# Shaping a minibinder for a DNA ligase D 3'-phosphoesterase domain

The target is the DNA ligase D 3'-phosphoesterase domain-containing protein of Halotalea alkalilenta.

Target sequence: MSRCDEHDSSGETPEGAACYVVHHHAASHDHFDLRLELDGVLKSWALPKGPSLSPGEKRLAIEVADHALDYAGFEGVIPTGRYGAGTVMLWDRGRWWATHPPTPDQLDIALRGEKLHGAWTLKRMSGKRNADGKQWLMIRRHGDDQAVLAPEDRSVLSGRSMDEIAEQGGKRAQPDLFTDDDRA

Starting binder: GEEDDEDEEEIFRAIEEMKKNLYPKYRREGGKLLSEEEYSRVVSFVEEHIEEEDRDDVLLYFDNLVYAQ

Predicted structure:
């Protein structure tokens, strides 16, 4: 079921740790997507400036549609004419777990990925201007795991850059790695 | 904190300006993509009216608002 388990090189994780991925997506607006396995789906947030990295740093996270679990292993090119068209890189993968009991508006998490390692908070922004509830902050917490700043922009699956994925996927038939329910 | 509230207010303000001035104009039934010319106009509006540090946030939010229906 979990496609993340194939490459959990982080070592020790607690019982109940679940699938975590970050996609880098070259679409109409280049961004990253954080995906956390929870309740049988990939809970997903679009990150316009990428994941927060420096302790205390806060970045906008836009809640988007849940994705099917098998999307976690996807890397390739989404054809022109579909929502999300463009190049998708599997930028990071590993495990996540909650470090405090979740609420509907806050997830305190640990990430144990190949690139990202440490503690974050995902917090839904309060107030009437967030009426649809889709605006969250991804906050890098302080802690002993401060090591990964400026991670390399290459796939953890294939080692390829975004340009390499775009070129190699654009000229050859690729297996369809999506189901219809992976669309936003 | 108080600094967090000011950052949130600025982002909210930028997104509300986009929702008021761009979204009604470019809303598409069924998530139909904007033409290159239409999207250029969206980018131009954002560059003219939105502070530089908020532009990426506003553009990605716009994309999700228009297409993730």
């Amino acid at each position: 079921m979990s496609r993340c388990d194939e490459h959990d090189s982080s070592g020790e994780t607690p019982e109940g740790a679940a699938c975590y991925v970050v996609h880098h997506h070259a679409a109409s607006h280049d961004h990253f997507d954080l995906r956390l396995e929870l309740d049988g789906v990939l809970k997903s947030w679009a990150l316009p400036k990428g994941p927060s990295l420096s302790p205390g740093e806060k970045r906008l996270a836009i809640e988007v549609a849940d994705h099917a679990l098998d999307y976690a292993g996807f890397e390739g090119v989404i054809p022109t004419g579909r929502y999300g068209a463009g190049t998708v890189m599997l930028w990071d993968r590993g495990r996540w777990w909650a470090t405090h009991p979740p609420t509907p508006d806050q997830l305190d998490i640990a990430l144990r990925g190949e690139k990202l390692h440490g503690a974050w908070t995902l917090k839904r922004m309060s107030g009437k201007r967030n009426a649809d509830g889709k605006q969250w902050l991804m906050i890098r917490r302080h802690g002993d795991d401060q090591a990964v700043l400026a991670p390399e922009d290459r796939s953890v699956l294939s080692g390829r850059s975004m340009d390499e994925i775009a070129e190699q996927g654009g000229k050859r038939a690729q297996p369809d790695l999506f189901t219809d329910d992976d669309r936003a | 904190g108080e600094e967090d509230d000011e950052d949130e207010e600025e982002i909210f303000r930028a997104i509300e300006e986009m929702k008021k001035n761009l979204y009604p104009k470019y809303r598409r039934e069924g998530g139909k993509l904007l033409s290159e010319e239409e999207y250029s106009r969206v980018v131009s509006f954002v560059e003219e009216h939105i502070e530089e540090e908020d532009r990426d946030d506003v553009l990605l939010y716009f994309d999700n608002l228009v297409y993730a229906q």

All structures and outcomes here are computed predictions of the complex, with no laboratory measurement behind them.

## 1. What does swapping the binder's Tyr67 to Leu do?

The mutant ranks worse, and the starting sequence remains the working design. Tyr67, on the third helix, rests against the target's loop residue Tyr83. With leucine, the binder can no longer be placed with confidence. A flat aromatic ring may suit this neighbor better than a shorter, branched side chain.

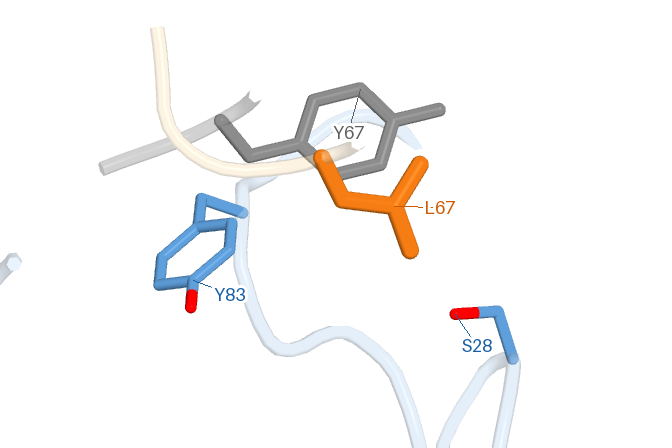
Tyr67 to Leu near the target's Ser28 and Tyr83, with the old side chain in gray, the new one in orange and target residues in blue. In every panel, a dashed line is a polar contact in that particular model; a bond that most other predictions lack is treated as absent in the text.

## 2. How does the design respond to Arg41 to Lys?

The modelled interface improves, and this mutant becomes the working design. Position 41 lies on the binder's second helix, where neither side chain keeps a steady hold on the target. Both are positively charged, and the contacts offer no explanation for the gain.

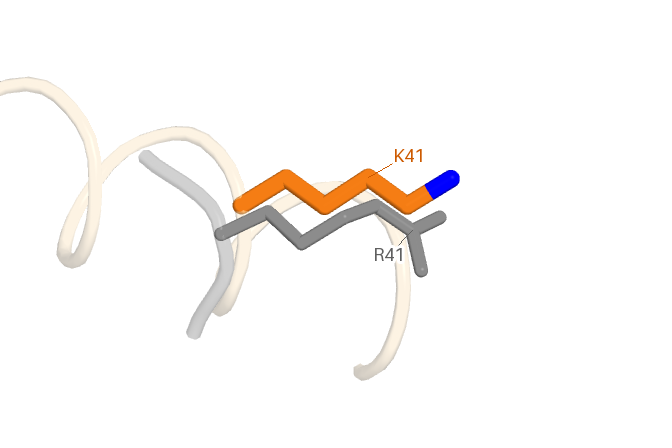
Arg41 to Lys, with no target residue near enough to be drawn.

## 3. What follows from Glu53 to Ile?

The swap is predicted to be strongly deleterious and is dropped. Glu53, on the binder's third helix, makes a backbone hydrogen bond with the target's Lys49, whereas the mutant has no reliable pose. A hydrophobic side chain that branches close to the backbone may sit badly beside this charged loop residue.

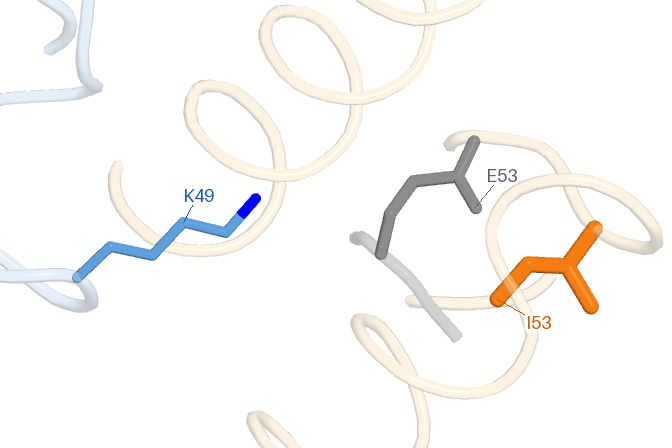
Glu53 to Ile beside the target's Lys49.

## 4. What is the effect of Leu60 to Phe?

This mutant ranks far worse, so the leucine stays. From the binder's third helix, Leu60 nestles among the target's His31, Ala46, Pro48 and Ile62. Phenylalanine leaves the binding arrangement uncertain. It is also hydrophobic, so the likely problem is shape: a rigid ring may be too large for the space.

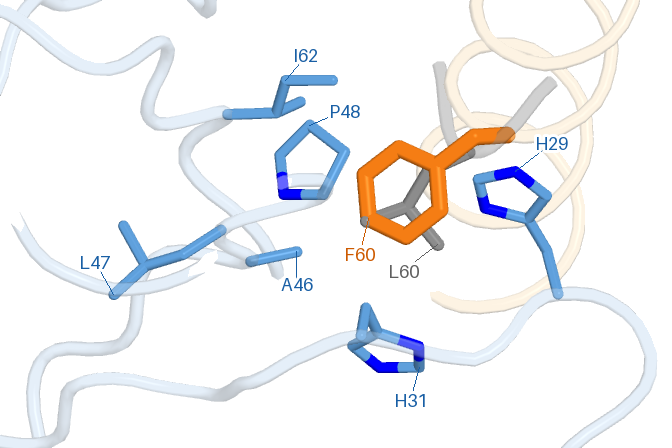
Leu60 to Phe among the target's His29, His31, Ala46, Leu47, Pro48 and Ile62.

## 5. How do Asp57 to Phe and Ala68 to Ile fare together?

The modelled interface deteriorates sharply, and neither swap is kept. The binder's Asp57, on the third helix, lies against the target's Pro48 and Leu60 and forms a salt bridge with its Lys49. Ala68, in the binder's tail, only grazes the target's Tyr83. The mutant yields no trustworthy pose. Trading a charge partner for a bulky ring is a plausible cause, but the two swaps cannot be separated.

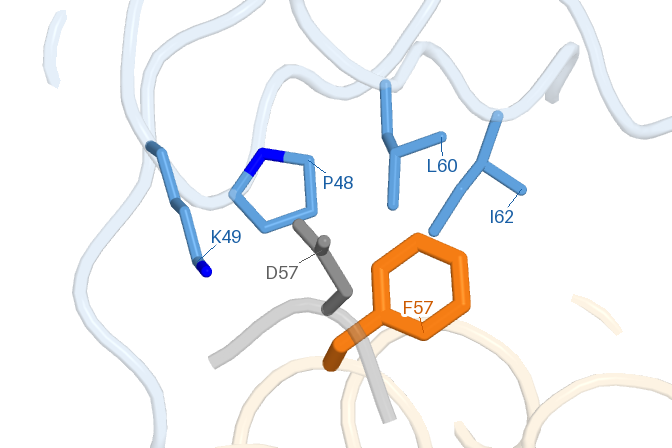
Asp57 to Phe near the target's Pro48, Lys49, Leu60 and Ile62.

## 6. What happens with Asp4 to Glu?

The mutant is superior by the score and takes over as the working design. In the binder's opening loop, Asp4 touches the target's Lys58 and forms a salt bridge with it. The longer Glu4 has no lasting contact, and the binder's Glu8 also loses a salt bridge to Lys58. Meanwhile, the binder's Asp56 settles against the target's Pro48. A small shift in seating might be responsible, but the contacts do not clearly account for the improvement.

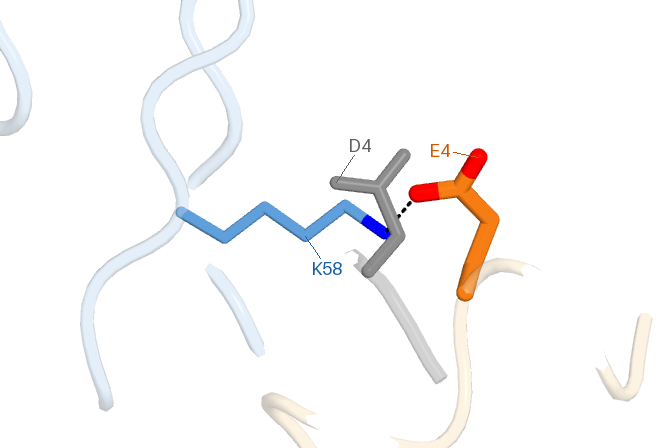
Asp4 to Glu near the target's Lys58.

## 7. Where does Leu59 to Phe lead?

It ranks much worse and is discarded. Leu59, on the binder's third helix, leans on the target's loop residue His29. Although an aromatic ring can stack on histidine, the phenylalanine mutant finds no dependable placement. The extra bulk may keep the helix from lying close to the loop.

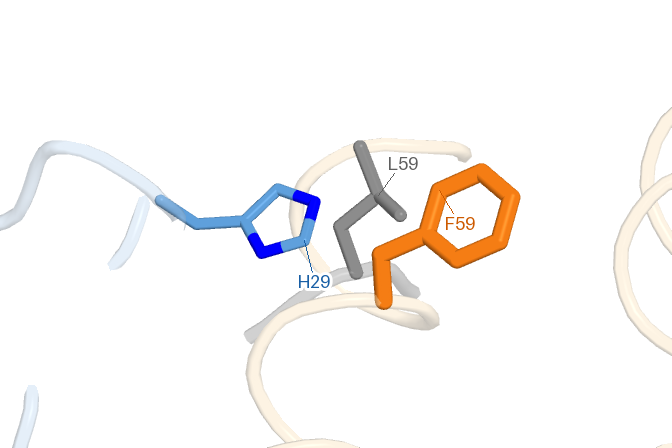
Leu59 to Phe next to the target's His29.

## 8. What comes of Glu9 to Asp with Glu53 to Ala?

The pair is inferior by the score, so both glutamates remain. On the binder's first helix, Glu9 forms a salt bridge with the target's Arg129 that the shorter Asp9 does not keep. Ala53 preserves the backbone hydrogen bond to the target's Lys49, so that bond needs no acidic side chain. Elsewhere, the binder's Glu8 regains its bridge to the target's Lys58, while Asp56 slips off the target's Pro48. The lost reach at position 9 may matter, though neither swap is tested alone.

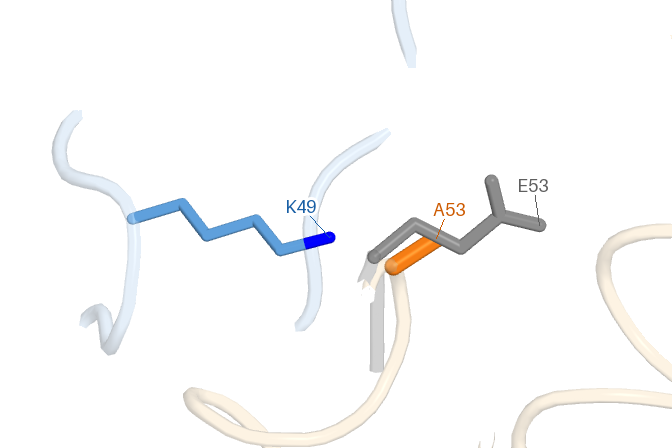
Glu53 to Ala beside the target's Lys49.

## 9. What do Ile15 to Ser and Tyr61 to Thr do?

Together they are predicted to be highly deleterious, and the working design is unchanged. Ile15 on the binder's first helix and Tyr61 on its third both press on the target's Gln135. Tyr61 also meets the target's Ile62 and hydrogen bonds to its Asp132. With two smaller, polar replacements, the pose becomes unreliable. They probably leave this surface poorly covered, though the share of each is unknown.

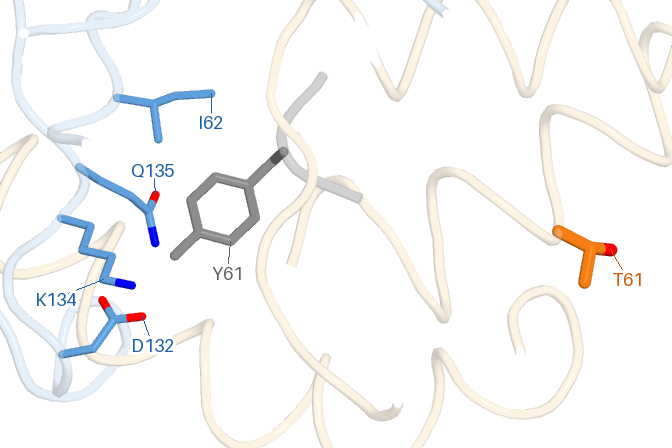
Tyr61 to Thr near the target's Ile62, Asp132, Lys134 and Gln135.

## 10. How does Phe12 to Lys with Asn64 to Gln turn out?

The modelled interface improves, and both swaps enter the working design. On the binder's first helix, Phe12 covers the target's Met125, Arg129, Asn130 and Gln135. Lys12 keeps the contacts with Met125 and Arg129 and adds a hydrogen bond to the backbone of the target's Ser126. Lysine's hydrocarbon stem can pack while its tip donates a hydrogen bond.

On the binder's third helix, Asn64 by now only brushes the target's Ile62, Val64 and Tyr83. The longer Gln64 lies against Val64 and hydrogen bonds to Tyr83. Either swap could supply the gain, which comes even though the binder's Asp57 loses its salt bridge to the target's Lys49.

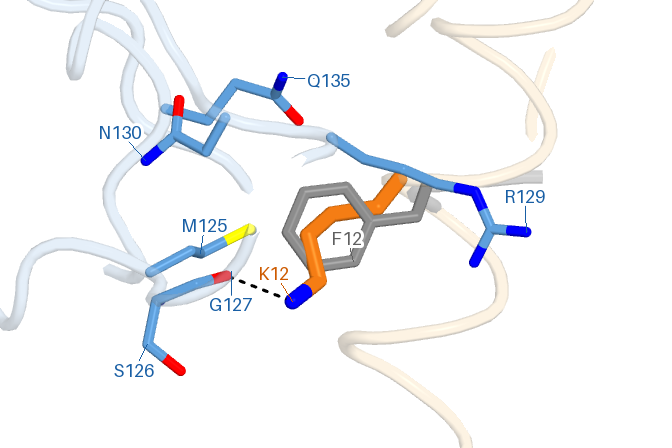
Phe12 to Lys among the target's Met125, Ser126, Gly127, Arg129, Asn130 and Gln135.

## 11. What results from Arg13 to Lys and Glu16 to Tyr?

The pair is predicted to be neutral and is not carried forward. Both positions are on the binder's first helix, near the target's Arg129. Lys13 skims that residue just as Arg13 does, and Tyr16 rests on it as Glu16 does. The binder's Gln64 picks up a contact with the target's Ile62, to no clear benefit. This part of the interface seems tolerant, unless the two swaps offset each other.

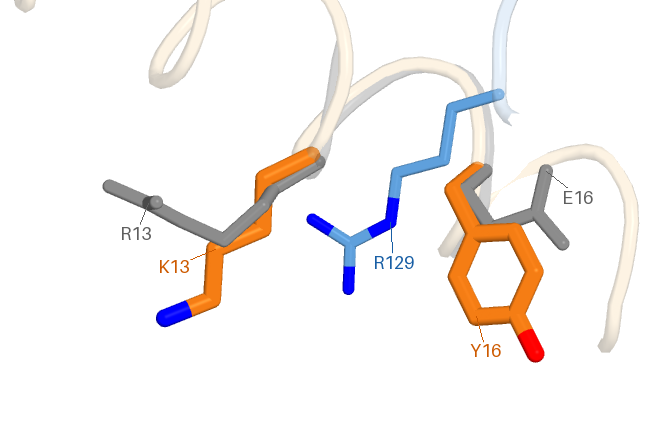
Arg13 to Lys and Glu16 to Tyr around the target's Arg129.

## 12. What about Tyr39 to Arg with Leu59 to Thr?

This mutant ranks better and becomes the working design. Tyr39, on the binder's second helix, lies against the target's Ser28, which Arg39 scarcely reaches. The binder's Thr59 keeps leucine's contact with the target's His29. Given the poor result with phenylalanine, a compact side chain may suit position 59. However, no new contact explains the gain, and it cannot be assigned to either swap.

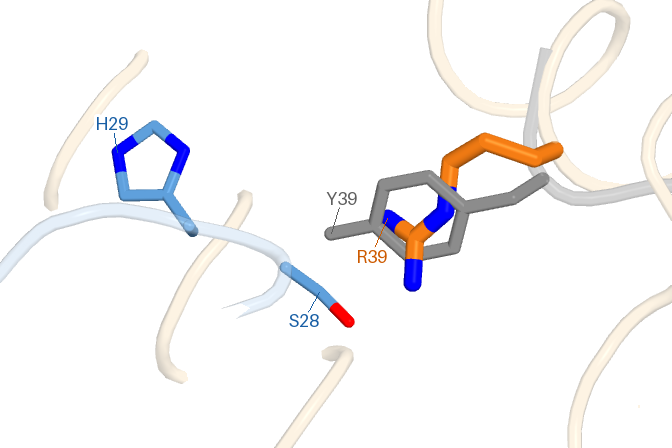
Tyr39 to Arg near the target's Ser28 and His29.

## 13. How does Gln69 to Ile play out?

The modelled interface deteriorates greatly, so glutamine is retained. Gln69, the binder's last residue, has no stable contact with the target, whereas Ile69 packs against the target's Tyr83. An added hydrophobic contact is therefore no guarantee of a better prediction, and the contacts leave this loss unexplained.

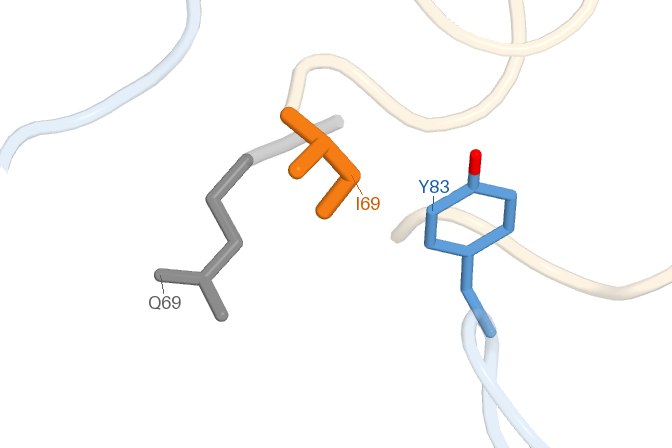
Gln69 to Ile beside the target's Tyr83.

## 14. What changes with Glu8 to Ser and Tyr67 to Met?

The mutant is far inferior by the score, and both swaps are set aside. In the working design, the binder's Glu8 stretches from the first helix across the target's Met125 and Leu137 and hydrogen bonds to the backbone of its Ser126. Tyr67 still rests on the target's Tyr83. The mutant has no convincing pose. Serine probably lacks the reach, and methionine, like leucine earlier, lacks the ring, so either could contribute.

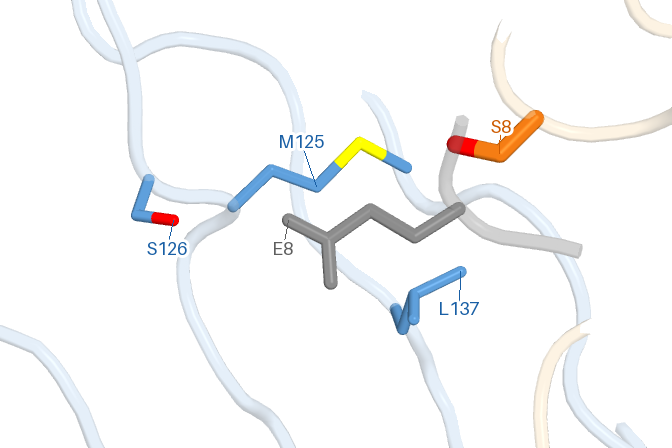
Glu8 to Ser near the target's Met125, Ser126 and Leu137.

## 15. What does Glu53 to Asp do?

It ranks about the same, and the working design keeps Glu53. Asp53 maintains the backbone hydrogen bond to the target's Lys49, while the binder's Arg13 comes to rest on the target's Arg129. Since glutamate, aspartate and alanine all support that bond, the trouble with isoleucine may lie in its branched, hydrophobic bulk.

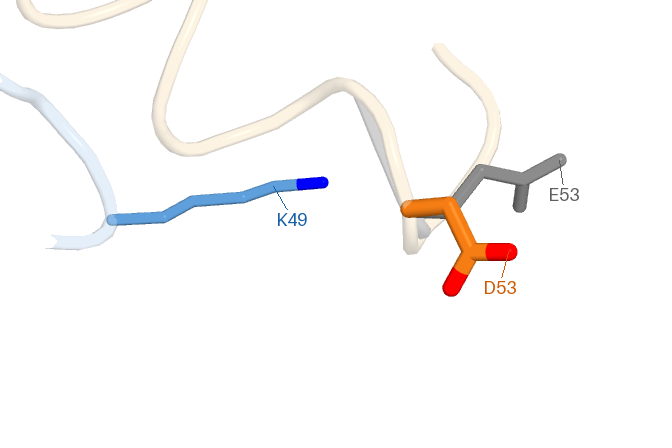
Glu53 to Asp beside the target's Lys49.

## What the predictions favor

The best design is mutant 12, which carries Asp4 to Glu, Phe12 to Lys, Tyr39 to Arg, Arg41 to Lys, Leu59 to Thr and Asn64 to Gln. It ranks far better than the start, and its interface is predicted with confidence.

Final binder: GEEEDEDEEEIKRAIEEMKKNLYPKYRREGGKLLSEEERSKVVSFVEEHIEEEDRDDVTLYFDQLVYAQ

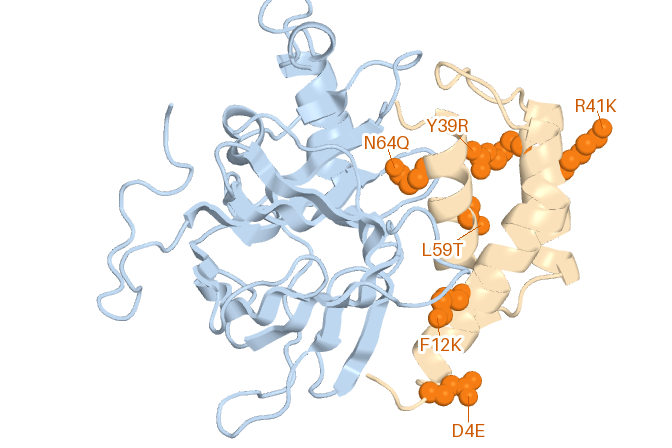
The whole final complex, with the target in pale blue, the binder in pale orange and side chains that differ from the start as orange spheres.

The binder's third helix carries much of the modelled interface. The predictions favor leucine at position 60, fitted among the target's His29, His31, Ala46, Pro48 and Ile62, and tyrosine at 67 against its Tyr83. Either acidic residue serves at 53. Evidence from paired swaps also supports aspartate at 57, a compact threonine at 59, tyrosine at 61 to reach the target's Asp132, and glutamine at 64.

On the binder's first helix, the evidence again comes from pairs. It favors long side chains with polar tips, Glu8 and Lys12, which lie on the target's Met125 and hydrogen bond to the backbone of its Ser126. It also supports keeping Glu9, along with Ile15 against the target's Gln135.

The predictions argue against shrinking the side chains at binder positions 8, 15 and 61 or removing the ring at 67. They also discourage adding hydrophobic bulk, particularly phenylalanine at 59 or 60 and isoleucine at 53 or 69.